Student: The target is a bacterial HTH deoR-type domain-containing protein: MKPSTHRMLTRIKSVYMYISEKGTVTTQELVDEFGTTPRTIQRDLNVLLYNDLVRSPSKGKWTTTNKKVRISS

The starting minibinder is: SPSPAEPVELLINLMEELAEFFSPNARRKILNLAKKARKEVKKAKSDKKKVAIYKKYRKKIDKVLEEAGLGDSFLEAILFGVQ

Computed backbone of the complex, before any changes:
């Protein structure tokens, strides 16, 4: 796996876990938390969205779905 | 601005890049599915269709992983299973 791919997947995992912990977040909260651009956050959210891990209950808001994930090493 | 399809190409690349972490039988099936997905995505005329094609092949890969006794989804295996 390329190092850039690993860094991206690590961030996407952290985004997912943050949303899971908080319940519902805004895109801006994610931008502020992860210190990155809205473009990068939206791309990460679309990765999660197209894999049914998150959904947008309203404009600019994000929450996890009821899809179960195994969080084990 | 990011297109809705930008993550699709990334996710297909991930299918190929991470296939090596699976059994030889699962790896072969995943690589074949990724090749087919890439061909269909290249022919697609809209971002919405590219996303639909990705979701179709993700489900096929998820079934391969389930039959191999691995995680419940492709992205789960990538994010939580191969770290």
């Amino acid at each position: 796996m390329k190092p850039s791919t690993h860094r991206m997947l690590t961030r996407i995992k952290s985004v997912y876990m943050y949303i899971s912990e908080k319940g519902t977040v805004t895109t801006q909260e994610l931008v502020d938390e992860f210190g990155t651009t809205p473009r990068t956050i939206q791309r990460d959210l679309n990765v999660l969205l197209y894999n049914d891990l998150v959904r947008s209950p309203s404009k600019g808001k994000w929450t996890t779905t009821n899809k179960k994930v195994r969080i084990s090493s | 601005s990011p297109s809705p399809a930008e993550p699709v190409e990334l996710l297909i690349n991930l299918m190929e890049e991470l296939a090596e972490f699976f059994s030889p039988n699962a790896r072969r099936k995943i690589l074949n599915l990724a090749k087919k997905a890439r061909k269909e995505v290249k022919k697609a005329k809209s971002d919405k269709k590219k996303v639909a094609i990705y979701k179709k092949y993700r489900k096929k890969i998820d079934k391969v992983l389930e039959e191999a006794g691995l995680g419940d989804s492709f992205l789960e295996a990538i994010l939580f299973g191969v770290q």

All structures and outcomes here are computed predictions, with nothing measured in a lab.

What happens with phenylalanine in place of the binder's Leu10?

Tutor: Leu10 rests against the target's Met8. Predicted binding is about the same, so the starting design remains the running best. The ring also reaches Thr5 and Leu9, which suggests room for a larger side chain but no need for one.

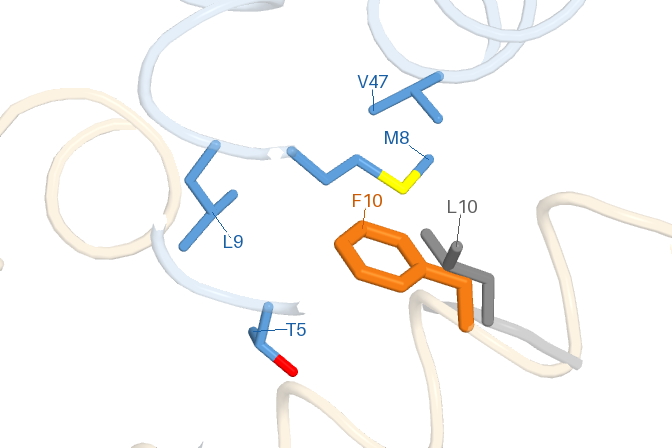
Phenylalanine (orange) in place of Leu10 (gray), with target Thr5, Met8, Leu9 and Val47 (blue). The close-ups each come from a single predicted structure, whose polar contacts are dashed; the discussion ignores those that don't recur across predictions.

Student: And tyrosine in place of Phe80?

Tutor: Phe80, on the binder's fourth helix, touches target Lys13, Tyr16 and Ile71. The replacement is computed to be neutral and is set aside. Tyrosine keeps only Ile71, so the other contacts may be dispensable.

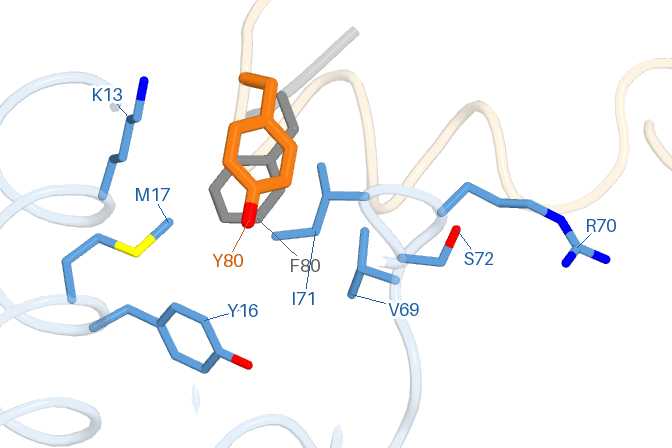
Tyrosine in place of Phe80, near target Lys13, Tyr16 and Ile71.

Student: What about isoleucine in place of Asp72?

Tutor: Asp72 sits in a binder loop without lasting target contact. This design is predicted to bind better and becomes the running best. Isoleucine finds no steady partner either. Elsewhere, binder Glu17 gains a salt bridge to target Lys2, and binder Arg58 trades packing against target Asn51 for a hydrogen bond. Local contacts don't explain the gain.

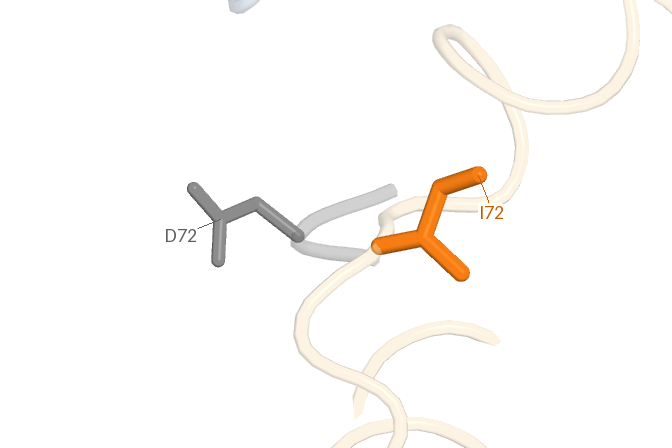
Isoleucine in place of Asp72, with the old binder overlaid on the new pose and no target residue close enough to draw.

Student: Aspartate in place of Leu79?

Tutor: In the running best, this fourth-helix leucine lies against target Lys13 and Val69. Predicted binding is far weaker, so leucine stays. Aspartate forms a salt bridge with Lys13, touches Ile71 and hydrogen-bonds to the target's Ser72, but other binder residues lose contacts with target Met1, Lys2 and Leu53. The new polar bonds probably cannot repay the cost of putting a charge where a nonpolar side chain was sheltered.

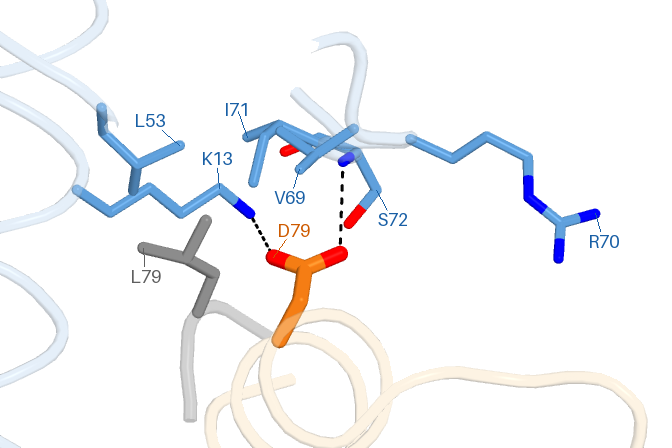
Aspartate in place of Leu79, near target Lys13, Val69, Ile71 and Ser72.

Student: How does leucine in place of Phe21 fare?

Tutor: Phe21, on the first helix, leans on target Met1. Predicted binding hardly moves, and phenylalanine stays. Leucine makes no lasting contact, and binder Glu20 loses its hydrogen bond to Met1, suggesting that this end of the target contributes little.

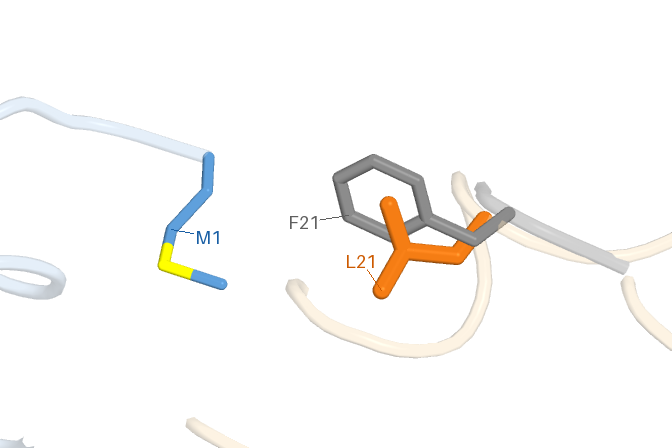
Leucine in place of Phe21, with target Met1.

Student: And alanine in place of Leu75?

Tutor: Leu75, on the fourth helix, meets target Asn51, Leu53 and Lys67. The replacement is predicted to strengthen binding and is carried forward. Alanine still touches Asn51 and Leu53. Binder Glu76 now reaches target Val69, while binder Arg58 packs against Asn51 and shifts its hydrogen bond to that residue's backbone. A smaller side chain may let the helix settle more comfortably.

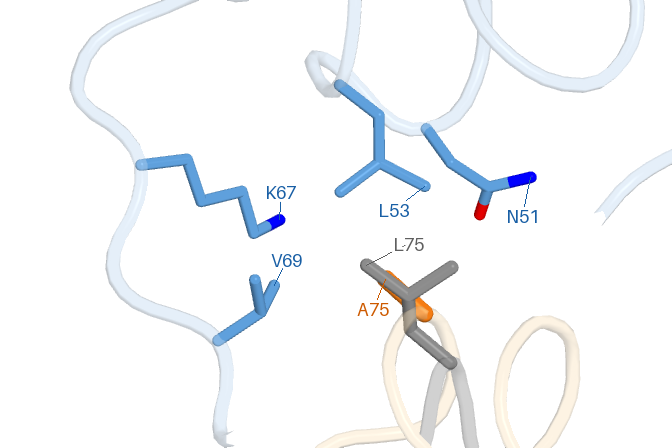
Alanine in place of Leu75, near target Asn51, Leu53, Lys67 and Val69.

Student: What does methionine in place of Ile72 do?

Tutor: Ile72 now just grazes target Arg70. The design is predicted to bind about equally well, so isoleucine remains. Methionine has no steady partner, and binder Arg58 loses its bond to the backbone of target Asn51. Since both nonpolar residues fare alike, the earlier gain may have come from removing aspartate.

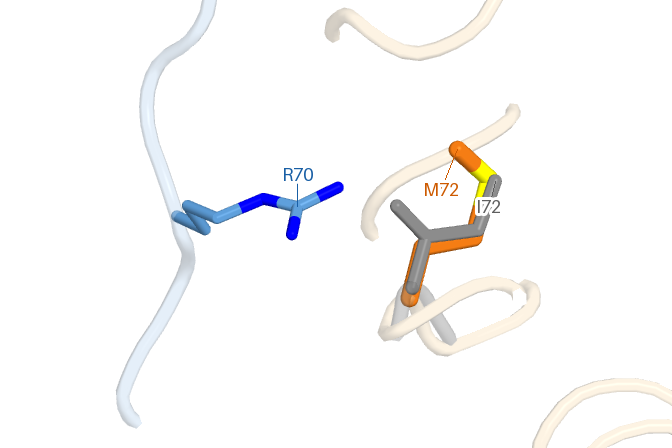
Methionine in place of Ile72, with target Arg70.

Student: Valine in place of Glu76?

Tutor: From the fourth helix, Glu76 touches target Val69 and hydrogen-bonds to the backbone of Arg70. The computed effect is negligible, and glutamate stays. Valine retains only Val69, binder Phe80 loses target Arg70 and Ile71, and binder Arg58 again loses its backbone bond. These contacts appear easy to spare.

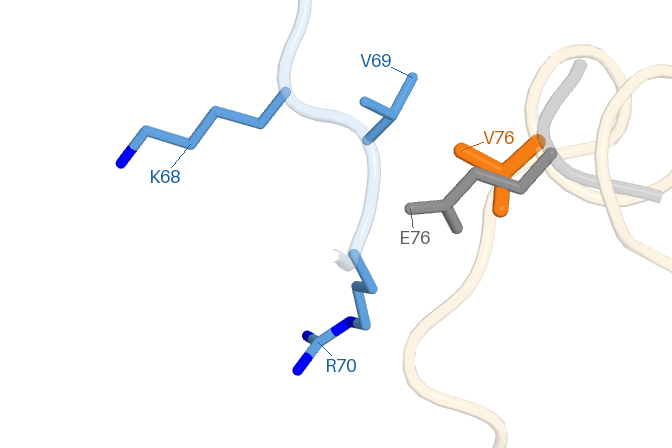
Valine in place of Glu76, near target Lys68, Val69 and Arg70.

Student: What about glycine in place of Leu70?

Tutor: This binder loop residue only brushes the target's Arg70. Predicted binding is essentially unchanged, as is the running best. Glycine makes no steady contact, and there was probably little to lose.

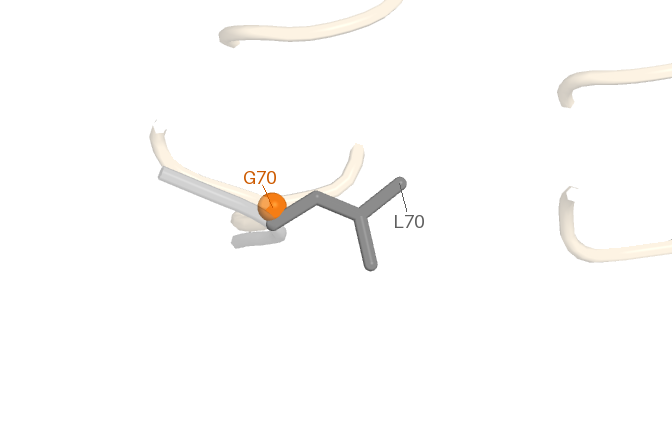
Glycine in place of Leu70, with no target residue close enough to draw.

Student: How does tyrosine in place of Phe80 fare on the current running best?

Tutor: Here Phe80 rests on target Arg70 and Ile71. The replacement is again computed to be neutral and isn't kept. Tyrosine preserves both contacts and hydrogen-bonds to both backbones. Those bonds may merely substitute for bonds to water.

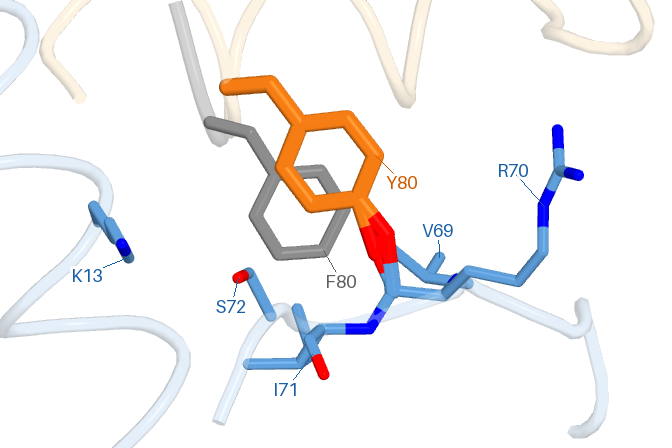
Tyrosine in place of Phe80, near target Lys13, Arg70 and Ile71.

Student: And valine in place of Pro7?

Tutor: Pro7, early in the first helix, sits against target Asn46 and Tyr50. Predicted binding is stronger, making this the running best. Valine keeps both partners and adds target Val47, although binder Pro4 loses its backbone hydrogen bond to Tyr50. The branched nonpolar side chain probably fits this helical surface better, and removing proline may also ease the backbone.

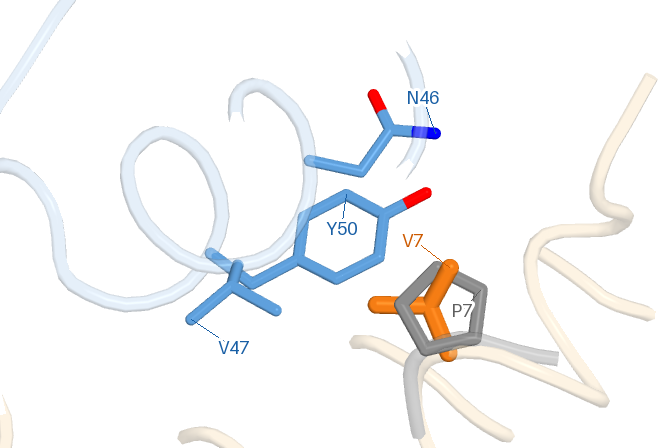
Valine in place of Pro7, with target Asn46, Val47 and Tyr50.

Student: Isoleucine in place of Leu79?

Tutor: Leu79 now contacts target Tyr16 and Leu53. This design is predicted to bind no better or worse, so leucine stays. Isoleucine adds target Lys13 and Leu48, while binder Phe80 loses target Arg70. Set beside the aspartate result, this suggests that nonpolar character matters more here than exact shape.

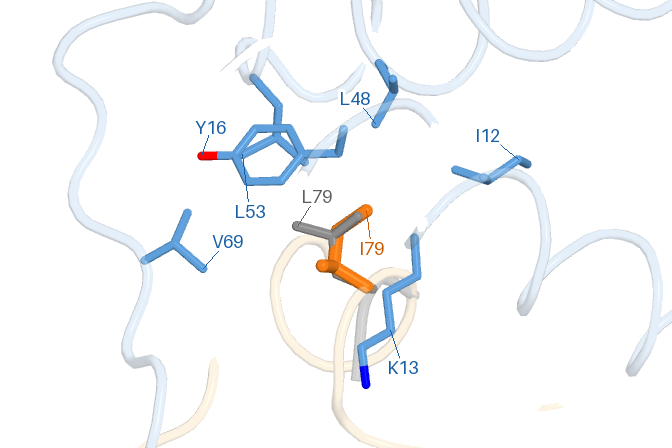
Isoleucine in place of Leu79, among target Lys13, Tyr16, Leu48 and Leu53.

Student: What happens with glutamine in place of Glu76?

Tutor: Glu76 lies along target Val69 and Arg70, hydrogen-bonding to the latter's backbone. Predicted binding holds level, and the replacement is dropped. Glutamine makes the same contacts, so the negative charge seems unnecessary.

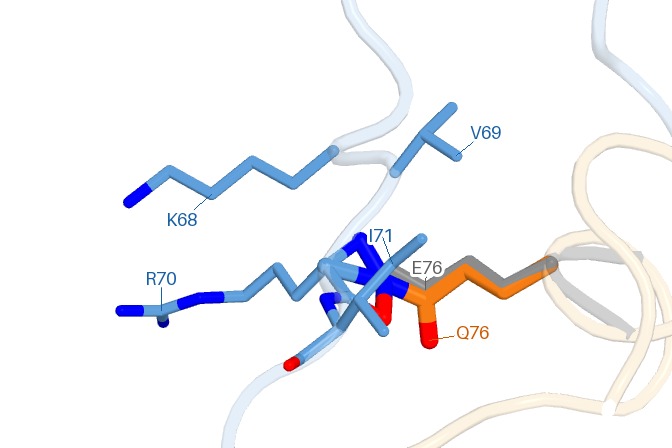
Glutamine in place of Glu76, beside target Val69 and Arg70.

Student: And valine in place of Glu76, now that the binder has Val7?

Tutor: Glu76 starts with that same packing and backbone bond. Valine is once more computed to be neutral, and glutamate remains. Valine touches only target Val69. Binder Ile72 gains target Ile71, while binder Glu17 and Phe80 lose target Lys2 and Arg70, respectively. The interface seems able to absorb these shifts.

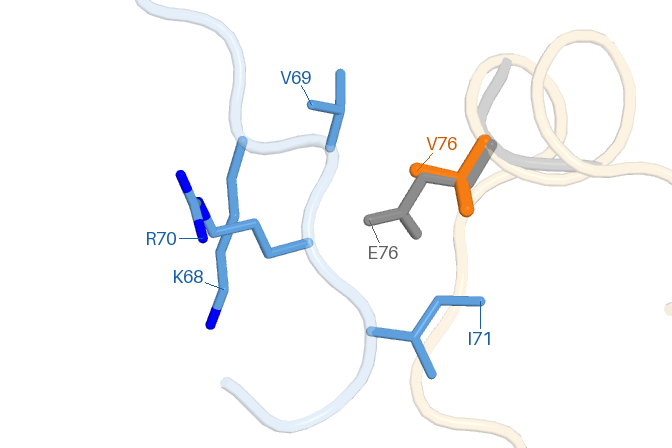
Valine in place of Glu76, near target Val69, Arg70 and Ile71.

Student: Glutamate in place of Phe21?

Tutor: Phe21 still rests on target Met1. No real change in binding is predicted, so the running best stands. Glutamate only skims Met1, which, like the leucine result, suggests that the ring adds little.

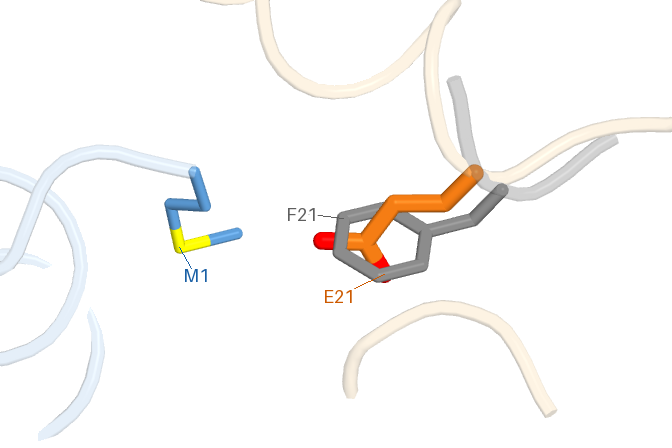
Glutamate in place of Phe21, with target Met1.

Student: What about serine in place of Arg58?

Tutor: Arg58, on the third helix, hydrogen-bonds to the backbones of target Tyr50 and Asn51, packs against Asn51 and forms a salt bridge with Asp52. It also lies near the target's positive Lys67. The design is predicted to bind about as well and isn't adopted. Serine has no lasting contact, and the salt bridge from binder Glu17 to target Lys2 disappears. Relief from charge repulsion may offset the losses.

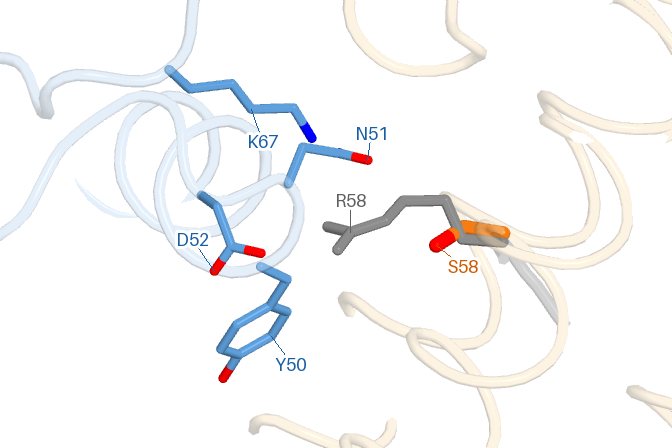
Serine in place of Arg58, with target Tyr50, Asn51, Asp52 and Lys67.

Student: And threonine in place of Glu17?

Tutor: Glu17, on the first helix, packs against target Lys2 and Thr5, hydrogen-bonds to both and forms a salt bridge with Lys2. Predicted binding is about the same, and glutamate stays. Threonine touches only target Met1. Perhaps the lost polar bonds compete with water and yield little net benefit.

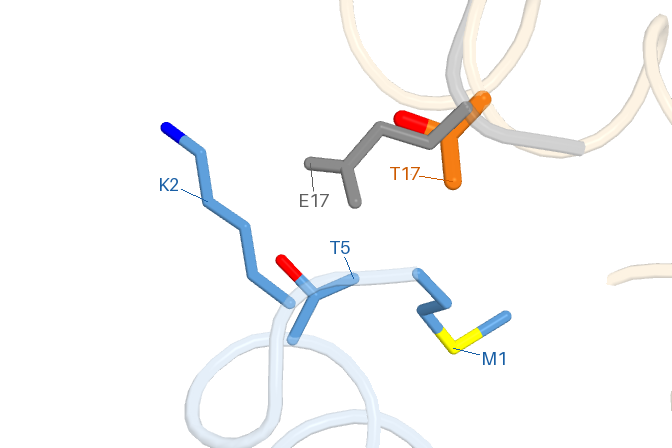
Threonine in place of Glu17, near target Met1, Lys2 and Thr5.

Student: Which design is best overall?

Tutor: The one with valine in place of Pro7, isoleucine in place of Asp72 and alanine in place of Leu75. It is predicted to bind far better than the start, with a confidently modelled interface.

Its sequence is: SPSPAEVVELLINLMEELAEFFSPNARRKILNLAKKARKEVKKAKSDKKKVAIYKKYRKKIDKVLEEAGLGISFAEAILFGVQ

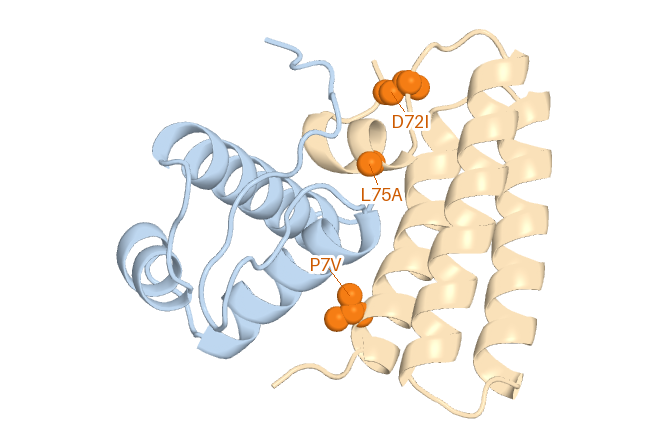
The whole final complex, with the target pale blue, the binder pale orange and the side chains that differ from the start as orange spheres.

Student: What does this target want from a binder?

Tutor: The predictions favor nonpolar side chains of suitable size: valine at binder position 7 against target Asn46, Val47 and Tyr50, a small alanine at 75 against target Asn51 and Leu53, and leucine or isoleucine at 79 against target Tyr16 and Leu53. At loop position 72 they favor isoleucine or methionine, despite little direct contact.

Binder Leu11, Val51, Tyr54 and Lys55 also gather around target Tyr50, and binder Leu14 covers target Met8 and Leu9, but no replacement tests their importance. Binder positions 10, 17, 21, 58, 70, 76 and 80 tolerate the replacements tried, even some that remove hydrogen bonds or salt bridges. The predictions argue against aspartate at 72 and, above all, against trading the nonpolar packing at 79 for aspartate's charge.